The starting design was a helical minibinder of 71 residues, modelled with its first two helices lying against an HTH LytTR-type domain-containing protein from Lactococcus. Every structure and effect on binding described here was computed rather than measured.

Target sequence: MNRILIDADFYAVNRLERFVLENEKELGIKDEIDATMVFYNHQHVYKFLQIYLNEVKTYFIKIVQKEEFEILKKIQKLESKAFFLIYTDNPDLKDELLNFTTSPLWTQMTVASDSDTEVREMIKKVLLYCFTNELNIVEISGYPISIDSLLYIEADKTHRNYLRAITKDNECLVRGTISDVKKKIPNLLALGRGLLVDTNKIRRIEEDGLTLCFKQSLKKVKAPAVCKKELKELKKHSKRIK

Starting binder: DEAKERAFRALTSNLFEIARDSPSPELRQEARILIKMLVFAYFNAPDDDELFERVASAARRATARYRAELS

Folding the sequences together gives this model.
Amino acid sequence: MNRILIDADFYAVNRLERFVLENEKELGIKDEIDATMVFYNHQHVYKFLQIYLNEVKTYFIKIVQKEEFEILKKIQKLESKAFFLIYTDNPDLKDELLNFTTSPLWTQMTVASDSDTEVREMIKKVLLYCFTNELNIVEISGYPISIDSLLYIEADKTHRNYLRAITKDNECLVRGTISDVKKKIPNLLALGRGLLVDTNKIRRIEEDGLTLCFKQSLKKVKAPAVCKKELKELKKHSKRIK
Amino acid sequence: DEAKERAFRALTSNLFEIARDSPSPELRQEARILIKMLVFAYFNAPDDDELFERVASAARRATARYRAELS
Repeated sequence: MNRILIDADFYAVNRLERFVLENEKELGIKDEIDATMVFYNHQHVYKFLQIYLNEVKTYFIKIVQKEEFEILKKIQKLESKAFFLIYTDNPDLKDELLNFTTSPLWTQMTVASDSDTEVREMIKKVLLYCFTNELNIVEISGYPISIDSLLYIEADKTHRNYLRAITKDNECLVRGTISDVKKKIPNLLALGRGLLVDTNKIRRIEEDGLTLCFKQSLKKVKAPAVCKKELKELKKHSKRIK
Repeated sequence: DEAKERAFRALTSNLFEIARDSPSPELRQEARILIKMLVFAYFNAPDDDELFERVASAARRATARYRAELS
């Protein structure tokens, strides 16, 4: 999850970044650090979003002036899926920020806290909320599979009624059928009779038009030849598949 | 200027792709560090052209390694 931190005070930004990293470690949310981008000027964030959109998920934003709040409104319109941690030490803006942040997609820190404990707890609450909403765990025959890590599922060639579930780092043999999995994970694309693929995880389709390469993995899978036309259409309608 | 902005756009686009898609955890982490440094150089130290070019060079080397990784 990429994050943006905006505060004019260098010490305050370093404190926030430290609290975020400590909470992520305590919660066991991630094995790797997300990209963190630090800005001291709210207008620079808006300019950056004109360059690169849809990859930022979490904002930690100090709002002190009404002009900064107007920029925040513009940022929110561009980042409709992002989570915002907003805080202020300006009592004149408190009610406006509270009204702005009552959406279920927002967590707010509405007062400059004198307590590191309060700031840490607010950060922890938001990180946990973001993490639980990104975790899609589905149980197949008693085995938990994270949809976020799942790349594809295929019928096992040597074991009847068994499937190979392939994730970014692992694979497992699970009892079940392609039909059973499709019912539980309806967003998977069926390619022929023995393959289900998460199209959101596809990075590239090779020149043969059939070999699928995945994000954050060296793993590949070749679809049945009959799927060539379907995969050509998929590539045509996706901006992210190369 | 426009040339610097075009370089910043291209470099950030490449680094975000690496952080998202590289099969190497080390290269993903390097890309994330470089994004942070590139944003700082471009927005927070705009007059330090030497810093920007140093970070840009590291970003291009990371991009070359990413592309070789995918071959």

On binder helix 1, F8, R9 and F16 covered a largely hydrophobic patch formed by target M37, F48, I51 and Y52. On helix 2, V39 and F43 met target F39, while K36 formed a salt bridge with target E17. Binder residues around the loop between these helices reached target K215 through L218. This design was the first baseline, meaning the best design so far, from which each variant was made.

## Variant 1

The predicted affinity with R9->M, R20->Q and P23->L trailed the baseline's. Binder R9 had rested on target I51, R20 had paired with target E55, and P23 had lain against target S217 and L218. Losing the salt bridge may have mattered, but the variant could not be placed reliably.

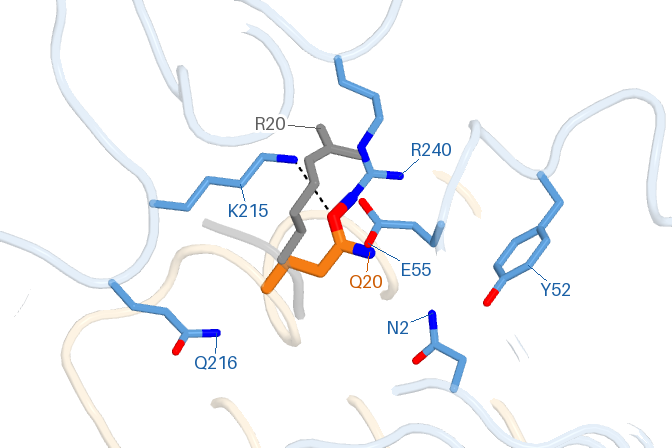
R20->Q near target E55, K215 and Q216, with the old side chain gray, the new one orange and target residues blue. The close-ups each come from a single predicted structure, whose polar contacts are dashed; only those that persist from model to model count as bonds in the text.

## Variant 2

Honestly, F16->H looked like a step backward in the prediction. The phenylalanine had sat against target M37, F48 and Y52. Smaller, more polar histidine plausibly suited that greasy surface less well, though its own position remained uncertain.

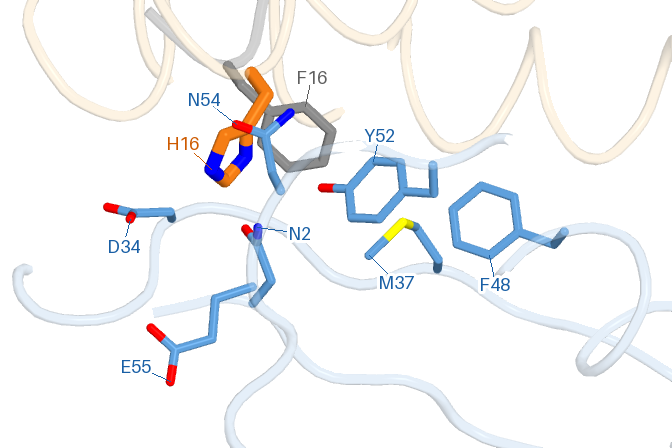
F16->H near target M37, F48 and Y52.

## Variant 3

With R9->M, F16->L and E17->R, the binder was expected to bind far less avidly. The swaps removed an aromatic ring and reversed the charge that had paired binder E17 with target K242. No dependable pose emerged, and the blame could not be divided.

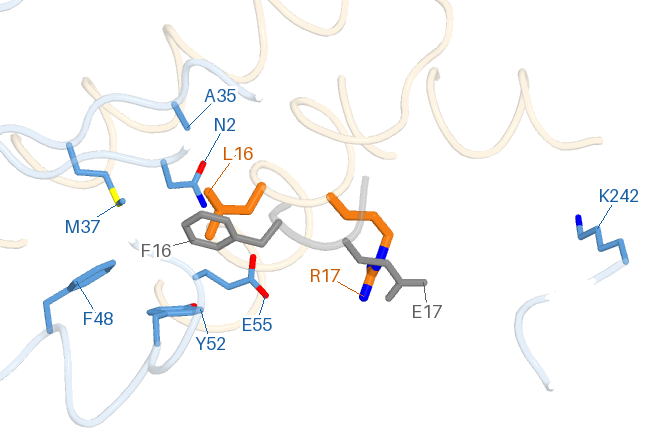
F16->L and E17->R near target M37, Y52 and K242.

## Variant 4

In summary, D1->G, D21->E and P23->F made a neutral change in predicted binding, so the baseline stayed. Binder position 1 had no steady partner either way. E21 kept target K215 but lost a backbone hydrogen bond to target Q216, while F23 leaned on target R203 and L218. These changes may have offset each other.

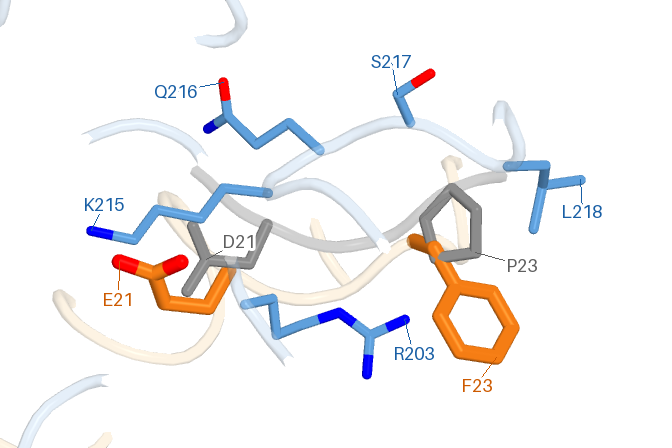
D21->E and P23->F near target R203, K215 and L218.

## Variant 5

The computed verdict on R9->M, R28->K and L70->I was strongly detrimental. Binder R28 had formed a salt bridge with target E32, whereas L70 had only grazed the target. Lysine preserved the charge, and without a trustworthy pose the contacts left so large a loss unexplained.

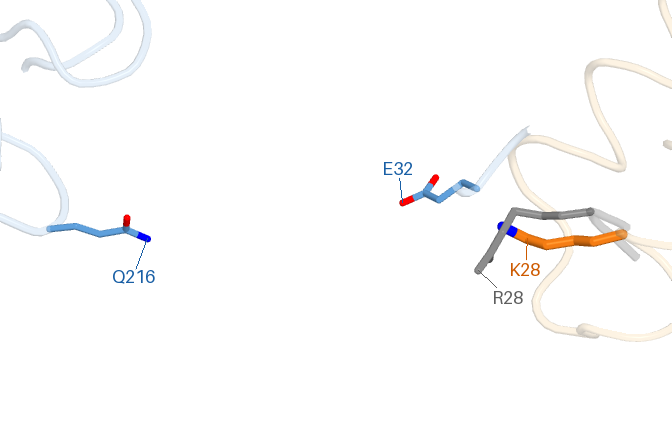
R28->K near target E32 and Q216.

## Variant 6

The modelled affinity with F8->D, F16->M and R20->T fell far below the baseline's. Both helix 1 rings that had touched target F48 were gone, and the binder found no definite placement. Aspartate was a likely liability, because burying an unpaired charge is costly.

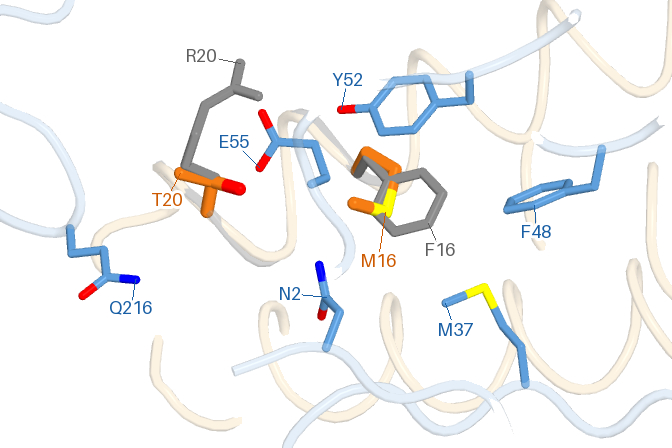
F16->M and R20->T, laid onto the baseline pose, near target F48, Y52 and E55.

## Variant 7

Frankly, F16->H, D21->E and K36->R together looked like a wash in the model, and were not kept. Binder H16 hydrogen-bonded to target N2 and N54, E21 gained a salt bridge with target R240, and R36 retained the one with target E17. Since histidine alone had hurt, its companions apparently compensated.

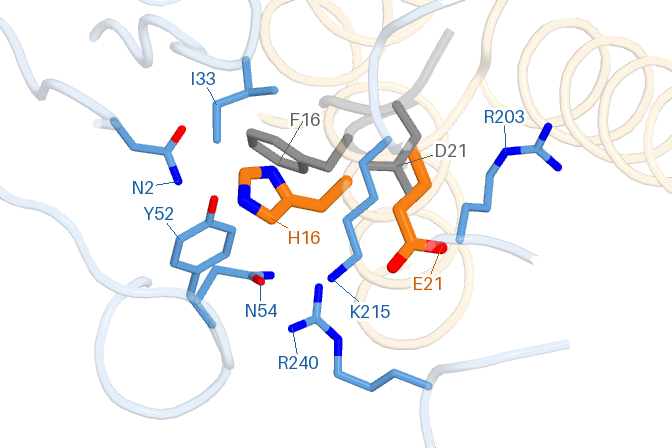
F16->H and D21->E near target N2, N54, K215 and R240.

## Variant 8

With F8->W, R9->Y and R20->Q, the binder was predicted to hold the target far more weakly. Bulkier rings may have crowded target I51, and glutamine could not preserve the salt bridge to target E55. The new pose was too uncertain to confirm either idea.

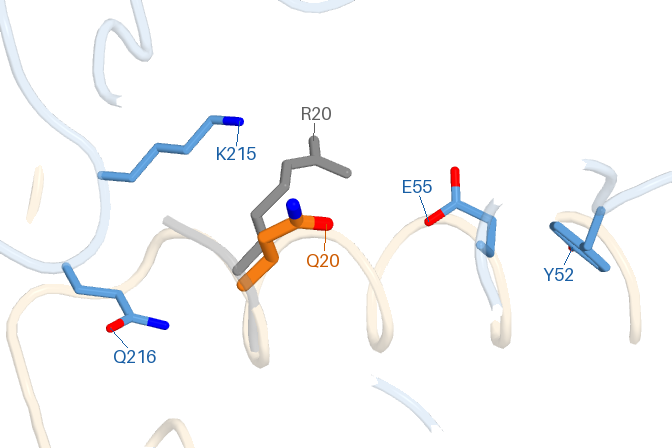
R20->Q near target Y52, E55 and Q216.

## Variant 9

E5->Q, V39->I and N44->T added up to a large predicted improvement and became the new baseline. Binder Q5 reached target I51, where glutamate had made no steady contact. I39 touched target M37 as well as F39, while T44 gave up a hydrogen bond to target V38 and only brushed Y40. Better hydrophobic filling by isoleucine was plausible, but no swap was tested alone.

Other contacts shifted too. Binder R9 gained a hydrogen bond to the backbone of target I51, F8 lost its contact with that residue, F16 picked up target R3 and A35, and R20 now lay against target D34.

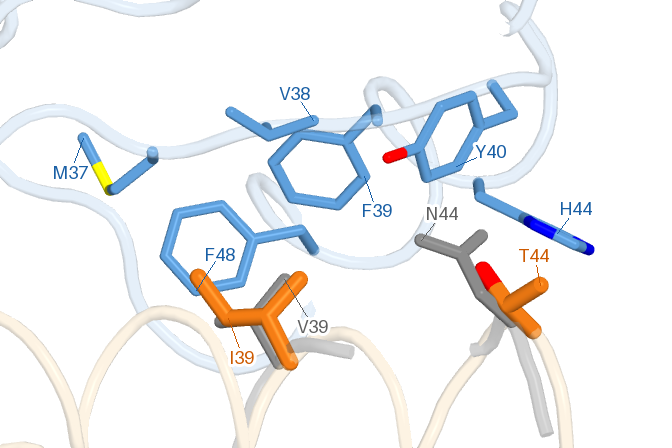
V39->I and N44->T near target M37, F39 and Y40.

## Variant 10

For F8->L, R9->E and F43->L, the predicted verdict was severely detrimental. Binder F8 had touched target F48, R9 had held target I51, and F43 had nestled among target F39, H44, K47 and F48. Leucines perhaps could not replace flat rings in these aromatic surroundings, although the charge reversal was also suspect and the pose was unresolved.

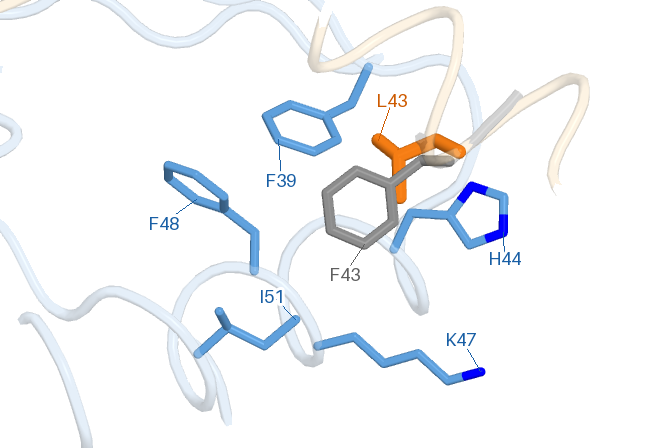
F43->L, laid onto the baseline pose, near target F39, H44, K47 and F48.

## Variant 11

The expected affinity with F16->L, I39->L and F43->S lagged far behind the baseline's. The original side chains had jointly covered target M37, F39, F48 and Y52. No reliable arrangement was found, probably because too much of that hydrophobic cover had been removed or reshaped.

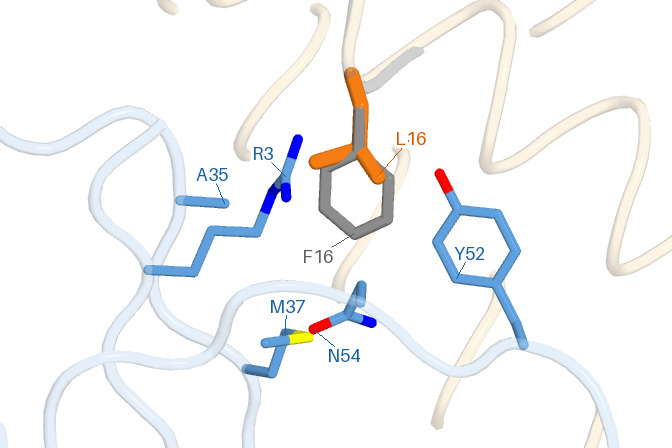
F16->L, laid onto the baseline pose, near target A35, M37 and Y52.

## Variant 12

Honestly, F16->I, R20->D and R32->M looked like a long step backward in the calculation. Besides losing a ring, the binder put a negative charge at position 20, beside acidic target D34, and lost the arginine that had hydrogen-bonded to that residue's backbone. Repulsion was a reasonable guess, though no firm pose supported it.

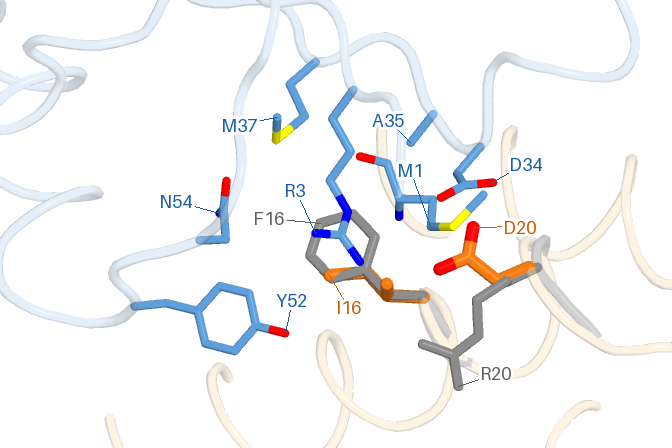
F16->I and R20->D, laid onto the baseline pose, near target R3, D34 and M37.

## Variant 13

With T12->M, the binder was predicted to bind more avidly, and the swap joined the baseline. Threonine had only skimmed target Y52, whereas methionine settled against target F48. Its longer, flexible, nonpolar side chain seemed to reach hydrophobic surface that threonine could not. Binder K36 also gained contact with target T36.

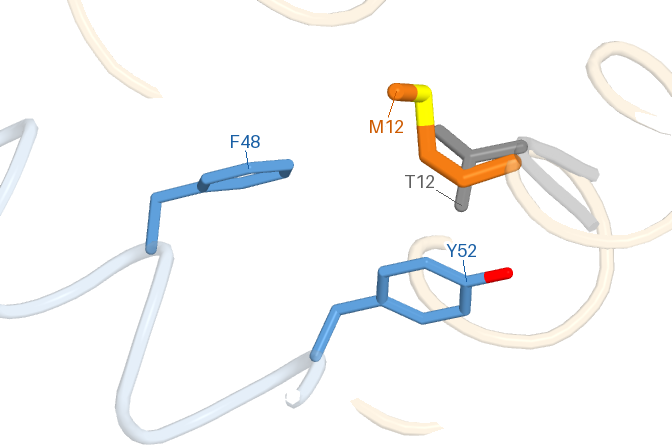
T12->M near target F48 and Y52.

## Variant 14

In short, R32->F was a major predicted setback. Arginine had lain along target D34 and donated a hydrogen bond to its backbone. Phenylalanine offered neither a donor nor a positive charge, which may explain why the binder no longer had a well-defined position.

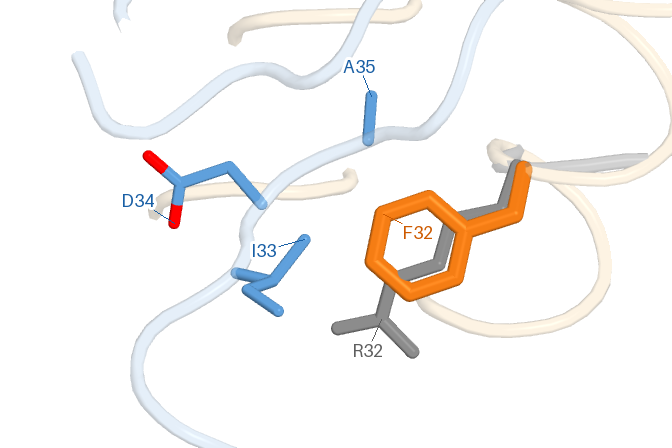
R32->F, laid onto the baseline pose, near target I33, D34 and A35.

## Variant 15

The modelled verdict on F16->Y, A19->L and R20->V was detrimental. Binder Y16 made only glancing contacts where phenylalanine had fitted against target R3, A35, M37 and Y52, and V20 let go of target M1 and D34. L19 gained packing against target I33 and A35, apparently too little to compensate.

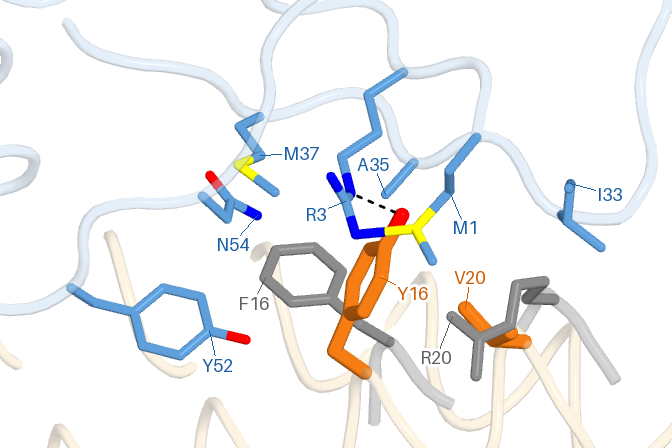
F16->Y and R20->V near target M1, I33, A35 and Y52.

## Variant 16

The computed affinity conferred by F8->E fell far short of the baseline's. A carboxylate replaced the ring that had rested on target F48, and no convincing pose remained. This single swap supported what variant 6 had only suggested, that negative charge suited this hydrophobic spot poorly.

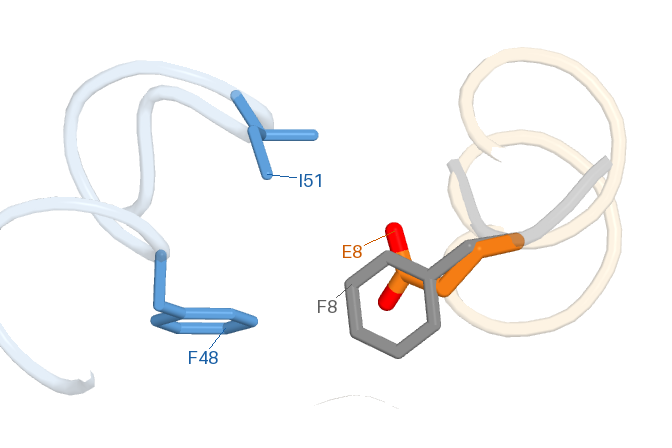
F8->E, laid onto the baseline pose, near target F48 and I51.

## Variant 17

Frankly, F16->Y alone looked like a big step backward in predicted binding. Tyrosine kept target M37 and Y52 but traded target R3 and A35 for N2 and N54. Binder R20 lost target D34 and approached the like-charged target R240, while binder Y42 lost target I51. Accommodating one extra hydroxyl seemed to shift the binder, an effect the other swaps in variant 15 may have softened.

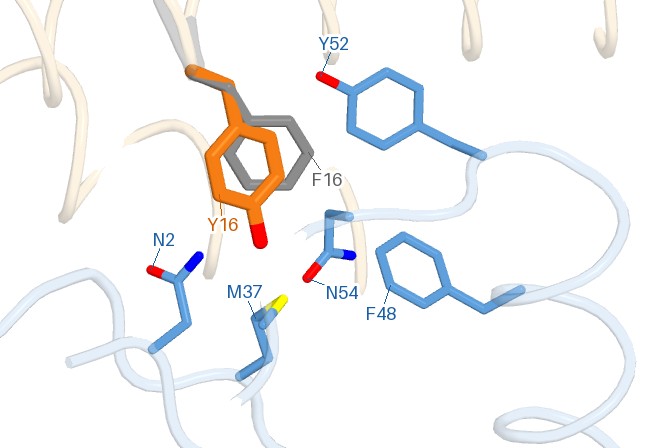
F16->Y, with the old binder laid onto the new pose, near target N2, M37, Y52 and N54.

## The best design and what the target wants

Variant 13 ranked best, carrying E5->Q, T12->M, V39->I and N44->T. Its predicted binding was far better than the starting design's, and its interface was modelled with confidence.

Final binder: DEAKQRAFRALMSNLFEIARDSPSPELRQEARILIKMLIFAYFTAPDDDELFERVASAARRATARYRAELS

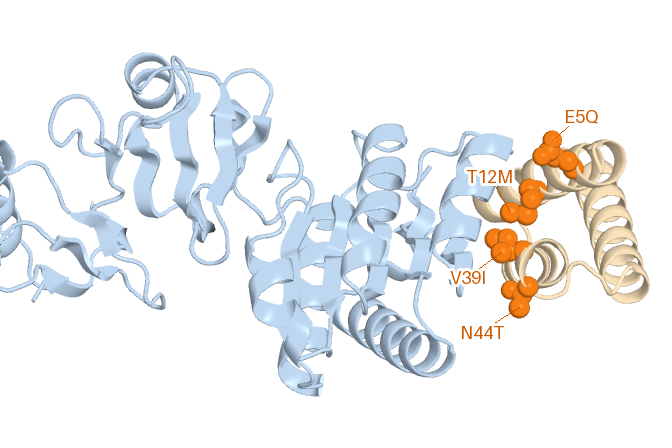
The final complex, with the target pale blue, the binder pale orange and side chains that differ from the start as orange spheres.

The predictions favored a hydrophobic face over target M37, F39, F48 and Y52, built from phenylalanines at binder positions 8, 16 and 43, methionine at 12 and isoleucine at 39. Single swaps supported the choices at 8, 12 and 16. The evidence for binder I39 and F43, like that for Q5 and T44, came only from combined swaps.

Around that face, the favored design kept long, positively charged side chains: binder R9 at the backbone of target I51, R20 and R32 beside target D34, and K36 paired with target E17. The predictions argued against an acidic residue at binder position 8 and phenylalanine at 32, and every combination that replaced R9 or R20 fared worse. At position 16, no variant carrying a replacement beat its baseline, and even the closely related tyrosine was best avoided.